Student: The target is a DUF4440 domain-containing protein from Sphingomonadales: MDEFAARIEALEHLWMRSWVQRDRNQMKKLAAREFIFLLGSTKPAILDRASWLEAATTRFRCNGYRFDEVYVRRHGPTAVFATRLTLDAMMGEHEWSGDTWLMDLWQKGKVSRKWRIVERTLSRPDTDEKMPEAIKSMQLWR

The starting design is a 70-residue minibinder: MSFPEMMFPFMGIRILLGKAGGDIDKLSKKEKKELKKLARKVLDYLNKNYPDLNSPFVREMKRTSRRILS

Backbone model:
Amino acid sequence: MDEFAARIEALEHLWMRSWVQRDRNQMKKLAAREFIFLLGSTKPAILDRASWLEAATTRFRCNGYRFDEVYVRRHGPTAVFATRLTLDAMMGEHEWSGDTWLMDLWQKGKVSRKWRIVERTLSRPDTDEKMPEAIKSMQLWR
Amino acid sequence: MSFPEMMFPFMGIRILLGKAGGDIDKLSKKEKKELKKLARKVLDYLNKNYPDLNSPFVREMKRTSRRILS
């Protein structure tokens, strides 16, 4: 196991547990000032840091999660974490659960030397059934 | 991996700048051209869709994008 990948994944678990526990303070410590949440869709929508912290502790509740097929890649003082995220969540009284595609960007502070999350993209692979078959049809070794 | 820097311009800018350690001159000509393209997309998107959003995110993205395009 890559030590850096393990460090980033540990931060991801801390972030997710903080969301599950509605721990605003812990999420504030982990999120950069310029943090943004993006809902990945054909009509993308964003939440800035203040909006995310409010939503995540009130209406956008996470009840549980699991990471599958974790990918981590470092680009200098930035790192990408990507995973298939099984999410058990609610938006108000509306259930929003299932498989999602998660992609987070972490950045190391120049002064603090701490890694903080600067961007989270969360999308559902509703159209992915068509794309996998398209990719398979392009596999030249078949 | 032609991966997340192509999906949304915010992330793409951060990845390219991170690769360069904040020094754009360390990027290839192709990467510089891509970075300018992403910076234009960021300014257009924020101005069109979130003109009233005044957060540290927006201020940093606009400042960074303007610097890239200057």
């Amino acid at each position: 196991m890559d030590e850096f990948a393990a460090r980033i994944e540990a931060l991801e678990h801390l972030w997710m547990r903080s969301w599950v526990q509605r721990d605003r303070n812990q999420m504030k410590k982990l999120a950069a000032r310029e943090f943004i949440f993006l809902l990945g869709s054909t009509k993308p929508a964003i939440l800035d840091r203040a909006s995310w912290l409010e939503a995540a502790t009130t209406r956008f509740r996470c009840n549980g999660y699991r990471f599958d097929e974790v990918y981590v890649r470092r680009h200098g003082p930035t790192a990408v974490f990507a995973t298939r995220l099984t999410l058990d969540a609610m938006m108000g009284e509306h259930e929003w659960s299932g498989d999602t595609w998660l992609m987070d960007l972490w950045q190391k502070g120049k002064v603090s030397r701490k890694w903080r999350i600067v961007e989270r993209t969360l999308s559902r692979p509703d159209t992915d059934e068509k794309m996998p078959e398209a990719i398979k049809s392009m596999q030249l070794w078949r | 991996m032609s991966f997340p820097e192509m999906m949304f311009p915010f992330m793409g800018i951060r990845i390219l700048l991170g690769k360069a350690g904040g020094d754009i001159d360390k990027l290839s000509k192709k990467e510089k051209k891509e970075l300018k393209k992403l910076a234009r997309k960021v300014l257009d998107y924020l101005n069109k869709n979130y003109p009233d959003l005044n957060s540290p995110f927006v201020r940093e993205m606009k400042r960074t994008s303007r610097r890239i395009l200057s």

Where do they meet?

Tutor: Mostly on the target's strands. The binder's first helix sets Phe10 against target Ile36 and Leu38, and Met11 against Met103, Leu105 and Glu119. Further along, binder Tyr50, Ser55 and Phe57 reach target Ile46, Asp48 and Ile36, respectively. All structures and binding outcomes here are computed, not measured.

Student: Call the best design so far the reference. Is a variant with Phe3 to Leu, Phe10 to Met and Tyr50 to Phe a stronger binder?

Tutor: No, it's predicted to be weaker. In the reference, Phe3 lies against target Ala82 and Met103, Phe10 covers Ile36 and Leu38, and Tyr50 hydrogen-bonds to the Ile46 backbone. The variant has no reliable pose. Losing two rings and a hydroxyl could cost packing and that bond, but their effects can't be separated.

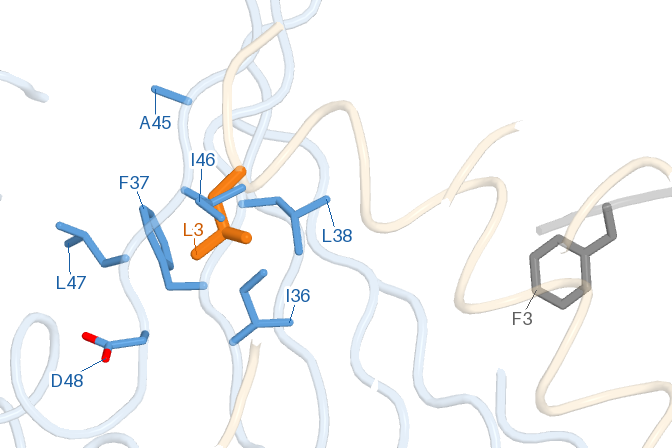
Phe3 to Leu, with the old side chain gray, the new one orange, and target residues including Ile36, Leu38 and Ile46 blue. Here and below, any dashes link polar atoms that lie close in one sampled model; the text goes by what most predictions agree on, which may be fewer bonds.

Student: Would you expect Ser55 to Arg to destabilise the complex?

Tutor: Yes, it is likely destabilised. This small loop residue rests against target Asp48. Arginine offers an opposite charge but may be too large there; the variant can't be placed with confidence.

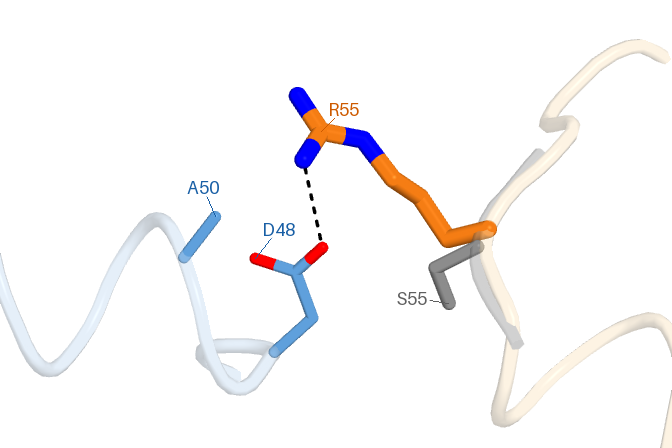
Ser55 to Arg, with target Asp48 and Ala50.

Student: How does Ser55 to Asn look for binding?

Tutor: Poor; predicted binding deteriorates, and the pose is again uncertain. Both replacements are bigger than serine, which suggests limited room beside target Asp48.

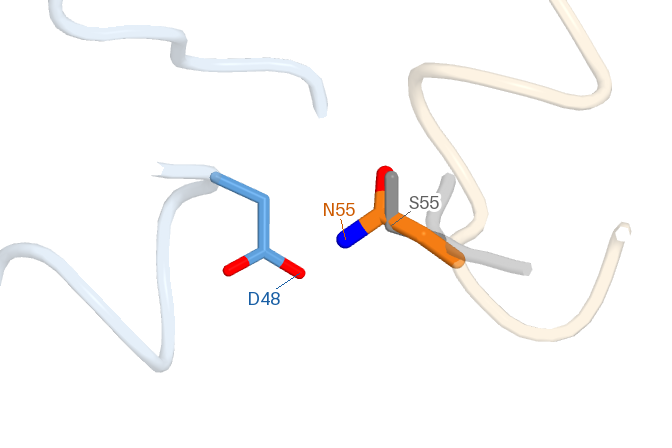
Ser55 to Asn, with target Asp48.

Student: Were the binder to carry Phe10 to Trp, Met11 to Leu and Gly18 to Ala, how would it fare?

Tutor: Likely worse than the reference. All three lie in the first helix, where Phe10 and Met11 cover hydrophobic strand residues and Gly18 grazes target His75, Pro77 and Thr78. Extra bulk or branching may spoil that fit, though no dependable pose shows how.

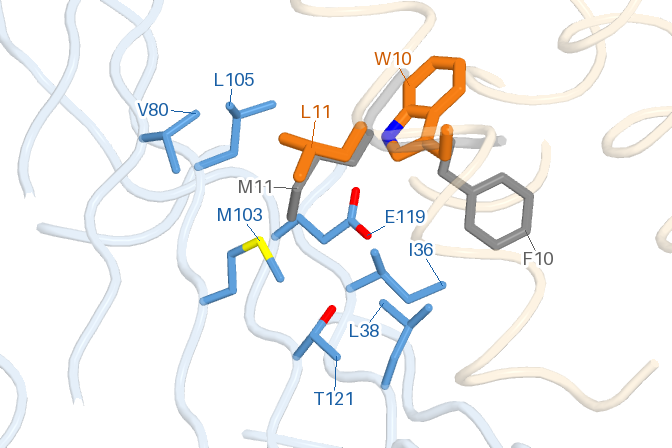
Met11 to Leu and Phe10 to Trp, with target Ile36, Leu38, Met103 and Leu105.

Student: Describe how the Leu53 to Met variant binds compared with the reference.

Tutor: It is predicted to bind more tightly. Leu53, in a loop, only brushes target Ile46 and Asp48, whereas methionine packs against both, plausibly because its unbranched chain reaches further. The binder shifts, gaining a backbone hydrogen bond from Gly21 to target Lys110 and losing Ile15's contact with target Val80. This variant becomes the reference.

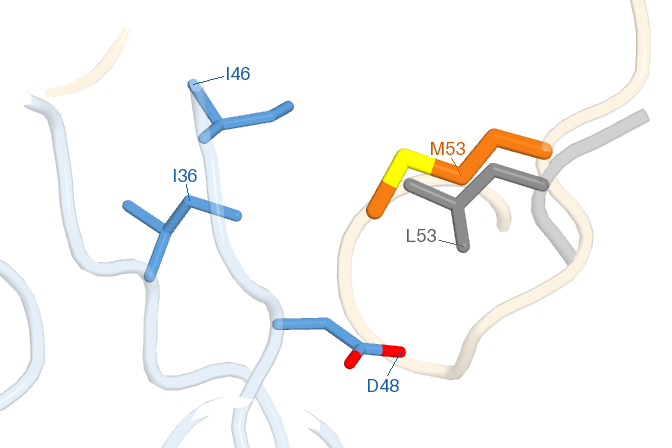
Leu53 to Met, with target Ile36, Ile46 and Asp48.

Student: Do Asn54 to Asp, Ser55 to Asn and Glu60 to Arg make a stronger binder?

Tutor: No, a far weaker one is predicted. In the reference, Asn54 has no steady partner, Ser55 meets target Asp48, and Glu60, in the third helix, meets target Glu34. The new contacts are uncertain. Asn55 is already unfavourable in the starting design, so it may contribute.

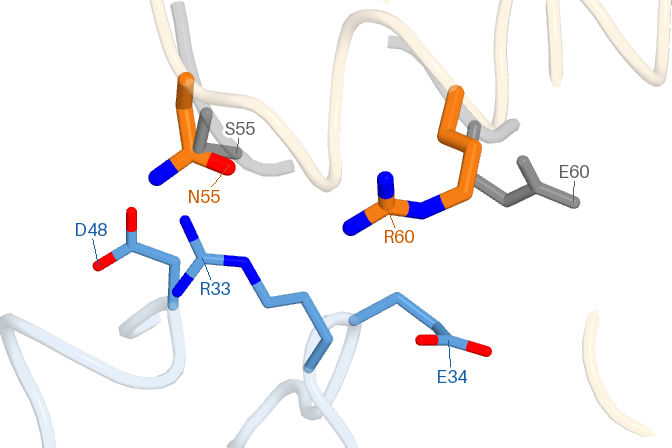
Ser55 to Asn and Glu60 to Arg, with target Arg33, Glu34 and Asp48.

Student: Would you expect Glu5 to Leu, Arg14 to Lys and Phe57 to Asp to destabilise the complex?

Tutor: Yes, likely severely. Glu5 has no consistent contact here, but Arg14, in the first helix, lies against target Leu105 and Val118, and Phe57, in the third, against Glu34 and Ile36. Aspartate would replace a ring with a negative charge near Glu34. That is one plausible cause, without a trustworthy pose to support it.

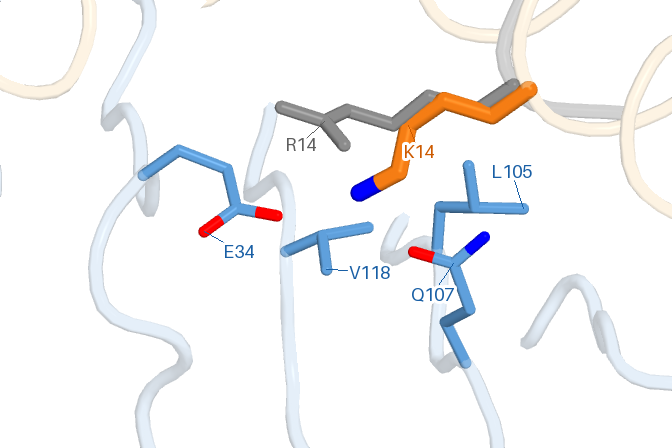
Arg14 to Lys, with target Glu34, Leu105, Gln107 and Val118.

Student: How do Met11 to Ile, Arg14 to Asn and Phe57 to Ser look?

Tutor: Very poor; modelled binding deteriorates sharply, and no clear pose emerges. Each replacement has a shorter reach, so packing may suffer around both target Leu105 and Ile36. No single mutation can take the blame.

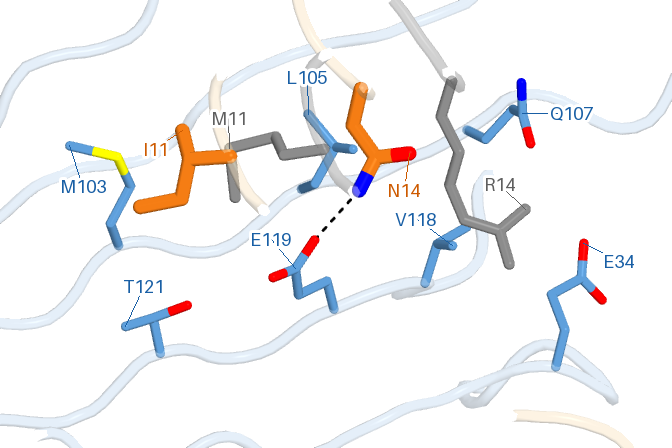
Arg14 to Asn and Met11 to Ile, with target Met103, Leu105, Val118 and Glu119.

Student: Were the binder to carry only Asn54 to Asp, how would it fare?

Tutor: Likely worse than the reference. This loop residue has no steady target contact and the variant's placement is uncertain, so contacts don't explain the loss.

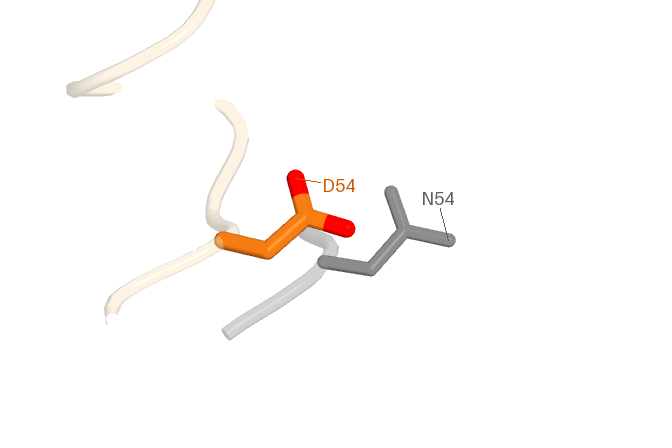
Asn54 to Asp, with no target residue close enough to draw.

Student: Describe binding after the next step: Glu5 to Ile, Phe8 to Asn and Gly21 to Trp.

Tutor: It is predicted to be far tighter than the reference's. Among these loop positions, Phe8 has no steady contact in the reference, while Asn8 hydrogen-bonds to target Thr121. Trp21 trades glycine's backbone bond to target Lys110 for packing against Pro77, a good partner for an aromatic ring. Ile5, like Glu5, finds no regular partner. The pose shifts, bringing Phe10 onto target Ile36 and Ile15 onto Val80. This step can't divide the credit, and all three mutations carry forward.

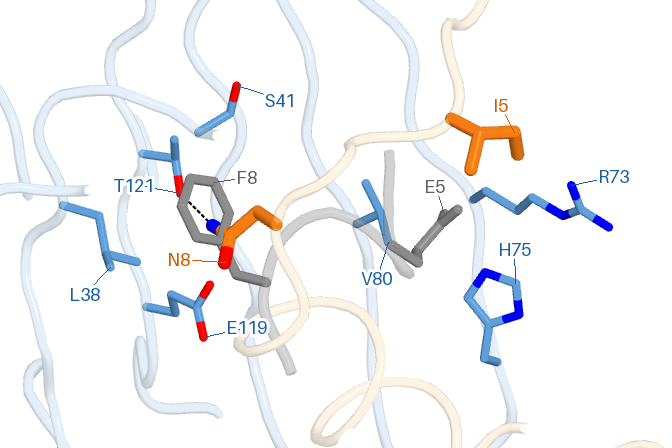
Phe8 to Asn and Glu5 to Ile, with target Arg73, His75, Glu119 and Thr121.

Student: Is the Asn8 to Phe reversal a stronger binder?

Tutor: No, it's predicted to be much weaker. Phenylalanine's side chain cannot hydrogen-bond to target Thr121, and the pose becomes unreliable. This isolates position 8 and suggests that a small polar group matters in this design.

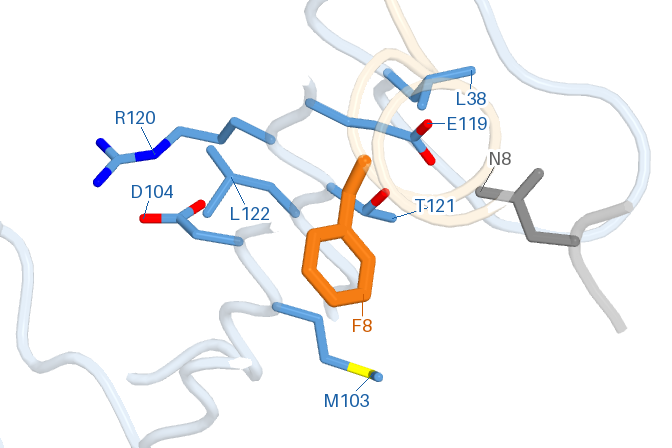
Asn8 to Phe, with target Leu38, Met103, Glu119 and Thr121.

Student: Would you expect Gly18 to Leu to destabilise the complex?

Tutor: Yes, it is likely greatly destabilised. Glycine only skims the target, while leucine packs against its Thr78, but binder Ile15 loses contact with target His75. The added bulk may prop the helix away from the strands, so a new contact need not be a gain.

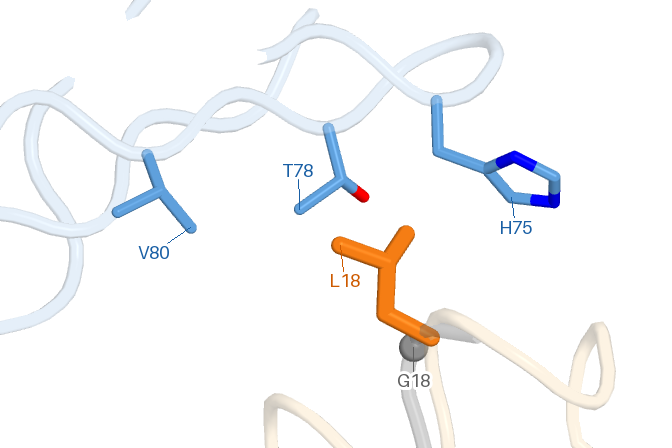
Gly18 to Leu, with target His75, Thr78 and Val80.

Student: How does Pro56 to Gln look for binding?

Tutor: Very poor; computed binding falls steeply. Pro56 rests against target Arg33 at the start of the third helix. Its rigid ring may hold that junction in shape, though the variant yields no firm pose to check.

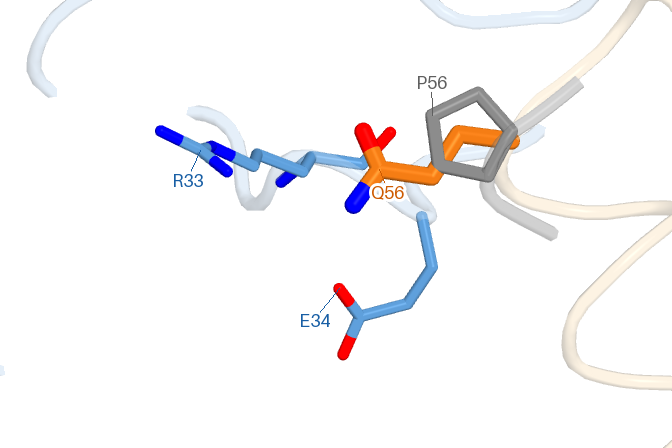
Pro56 to Gln, with target Arg33 and Glu34.

Student: Were the binder to carry Ile5 to Glu, how would it fare?

Tutor: Likely better than the reference, which it replaces. Isoleucine has no steady contact, whereas glutamate forms a salt bridge with target Arg73, hydrogen-bonds to His75 and touches Val80. Binder Phe3 gains target Arg73 and His75, and Met11 gains Asp104, while Ile15 loses Val80. Glu5 lacks these partners in the earlier reference, so its value seems to depend on the shifted pose.

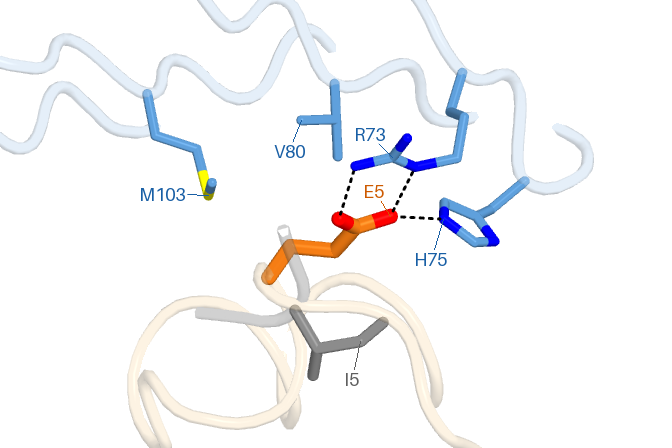
Ile5 to Glu, with target Arg73, His75, Val80 and Met103.

Student: Describe how a variant with Phe10 to Trp, Met11 to Arg and Trp21 to Gly binds.

Tutor: It is expected to bind far more weakly than the reference. Three packing sites change together: Phe10 on target Ile36, Leu38 and Ile46, Met11 around Met103 and Leu105, and Trp21 on Pro77 and Lys110. With no credible new pose, any could contribute.

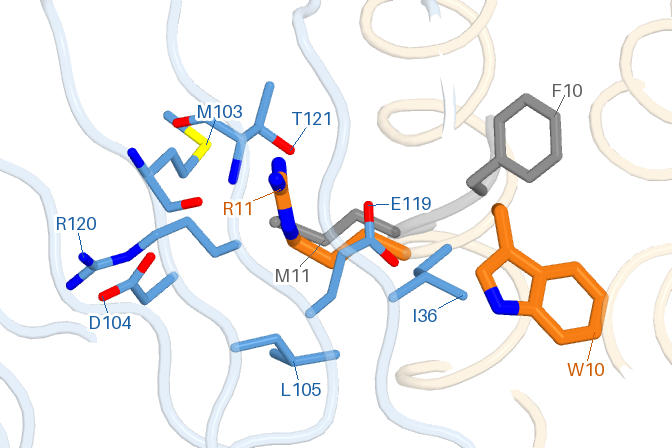
Met11 to Arg and Phe10 to Trp, with target Ile36, Met103, Leu105 and Glu119.

Student: Is the variant with Met11 to Arg alone a stronger binder?

Tutor: No, it's predicted to be far weaker, so this mutation suffices for a large loss. Met11 nestles against target Met103, Asp104, Leu105 and Glu119, with a backbone hydrogen bond to Glu119. Arginine's placement is unresolved, but despite the nearby acids, its charge probably suits Met103 and Leu105 poorly.

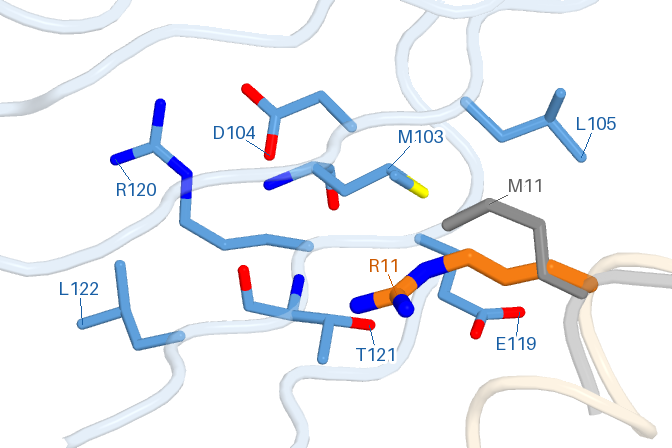
Met11 to Arg, with target Met103, Asp104, Leu105 and Glu119.

Student: Which design ranks highest overall?

Tutor: The one differing from the start by Phe8 to Asn, Gly21 to Trp and Leu53 to Met, with Glu5 restored. Its interface is confidently modelled, and its predicted binding is far better than the start's. Its sequence is: MSFPEMMNPFMGIRILLGKAWGDIDKLSKKEKKELKKLARKVLDYLNKNYPDMNSPFVREMKRTSRRILS

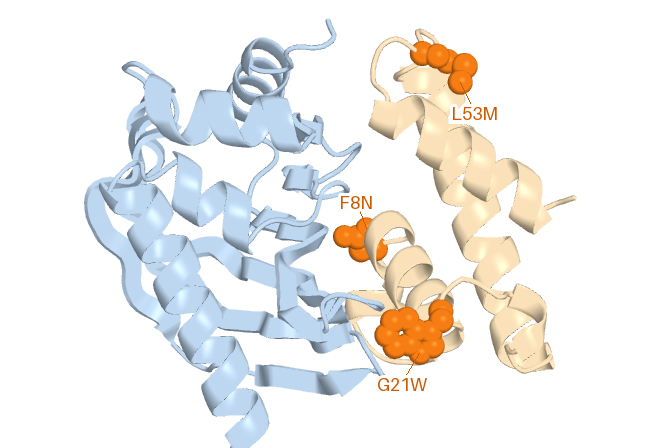
The final complex, with the target pale blue, the binder pale orange and side chains that differ from the start as orange spheres.

Student: So what does this target want from a binder?

Tutor: The predictions favour hydrophobic packing across its strands, with polar partners alongside. Binder Met11 covers target Met103 and Leu105, and flexible Met53 improves on leucine near Ile46. Aromatic Phe10 and Phe57 cover target Ile36 and Ile46, Trp21 covers Pro77, and long, positive Arg14 pairs with Glu119, though none of those four is changed alone. In the binder's opening loop, the models favour an acid at position 5 for target Arg73 and His75, and a small amide at 8 for Glu119 and Thr121.

They also favour keeping Asn54 and Pro56, and avoiding arginine at 11, phenylalanine at 8, and bulkier side chains at Gly18 or Ser55.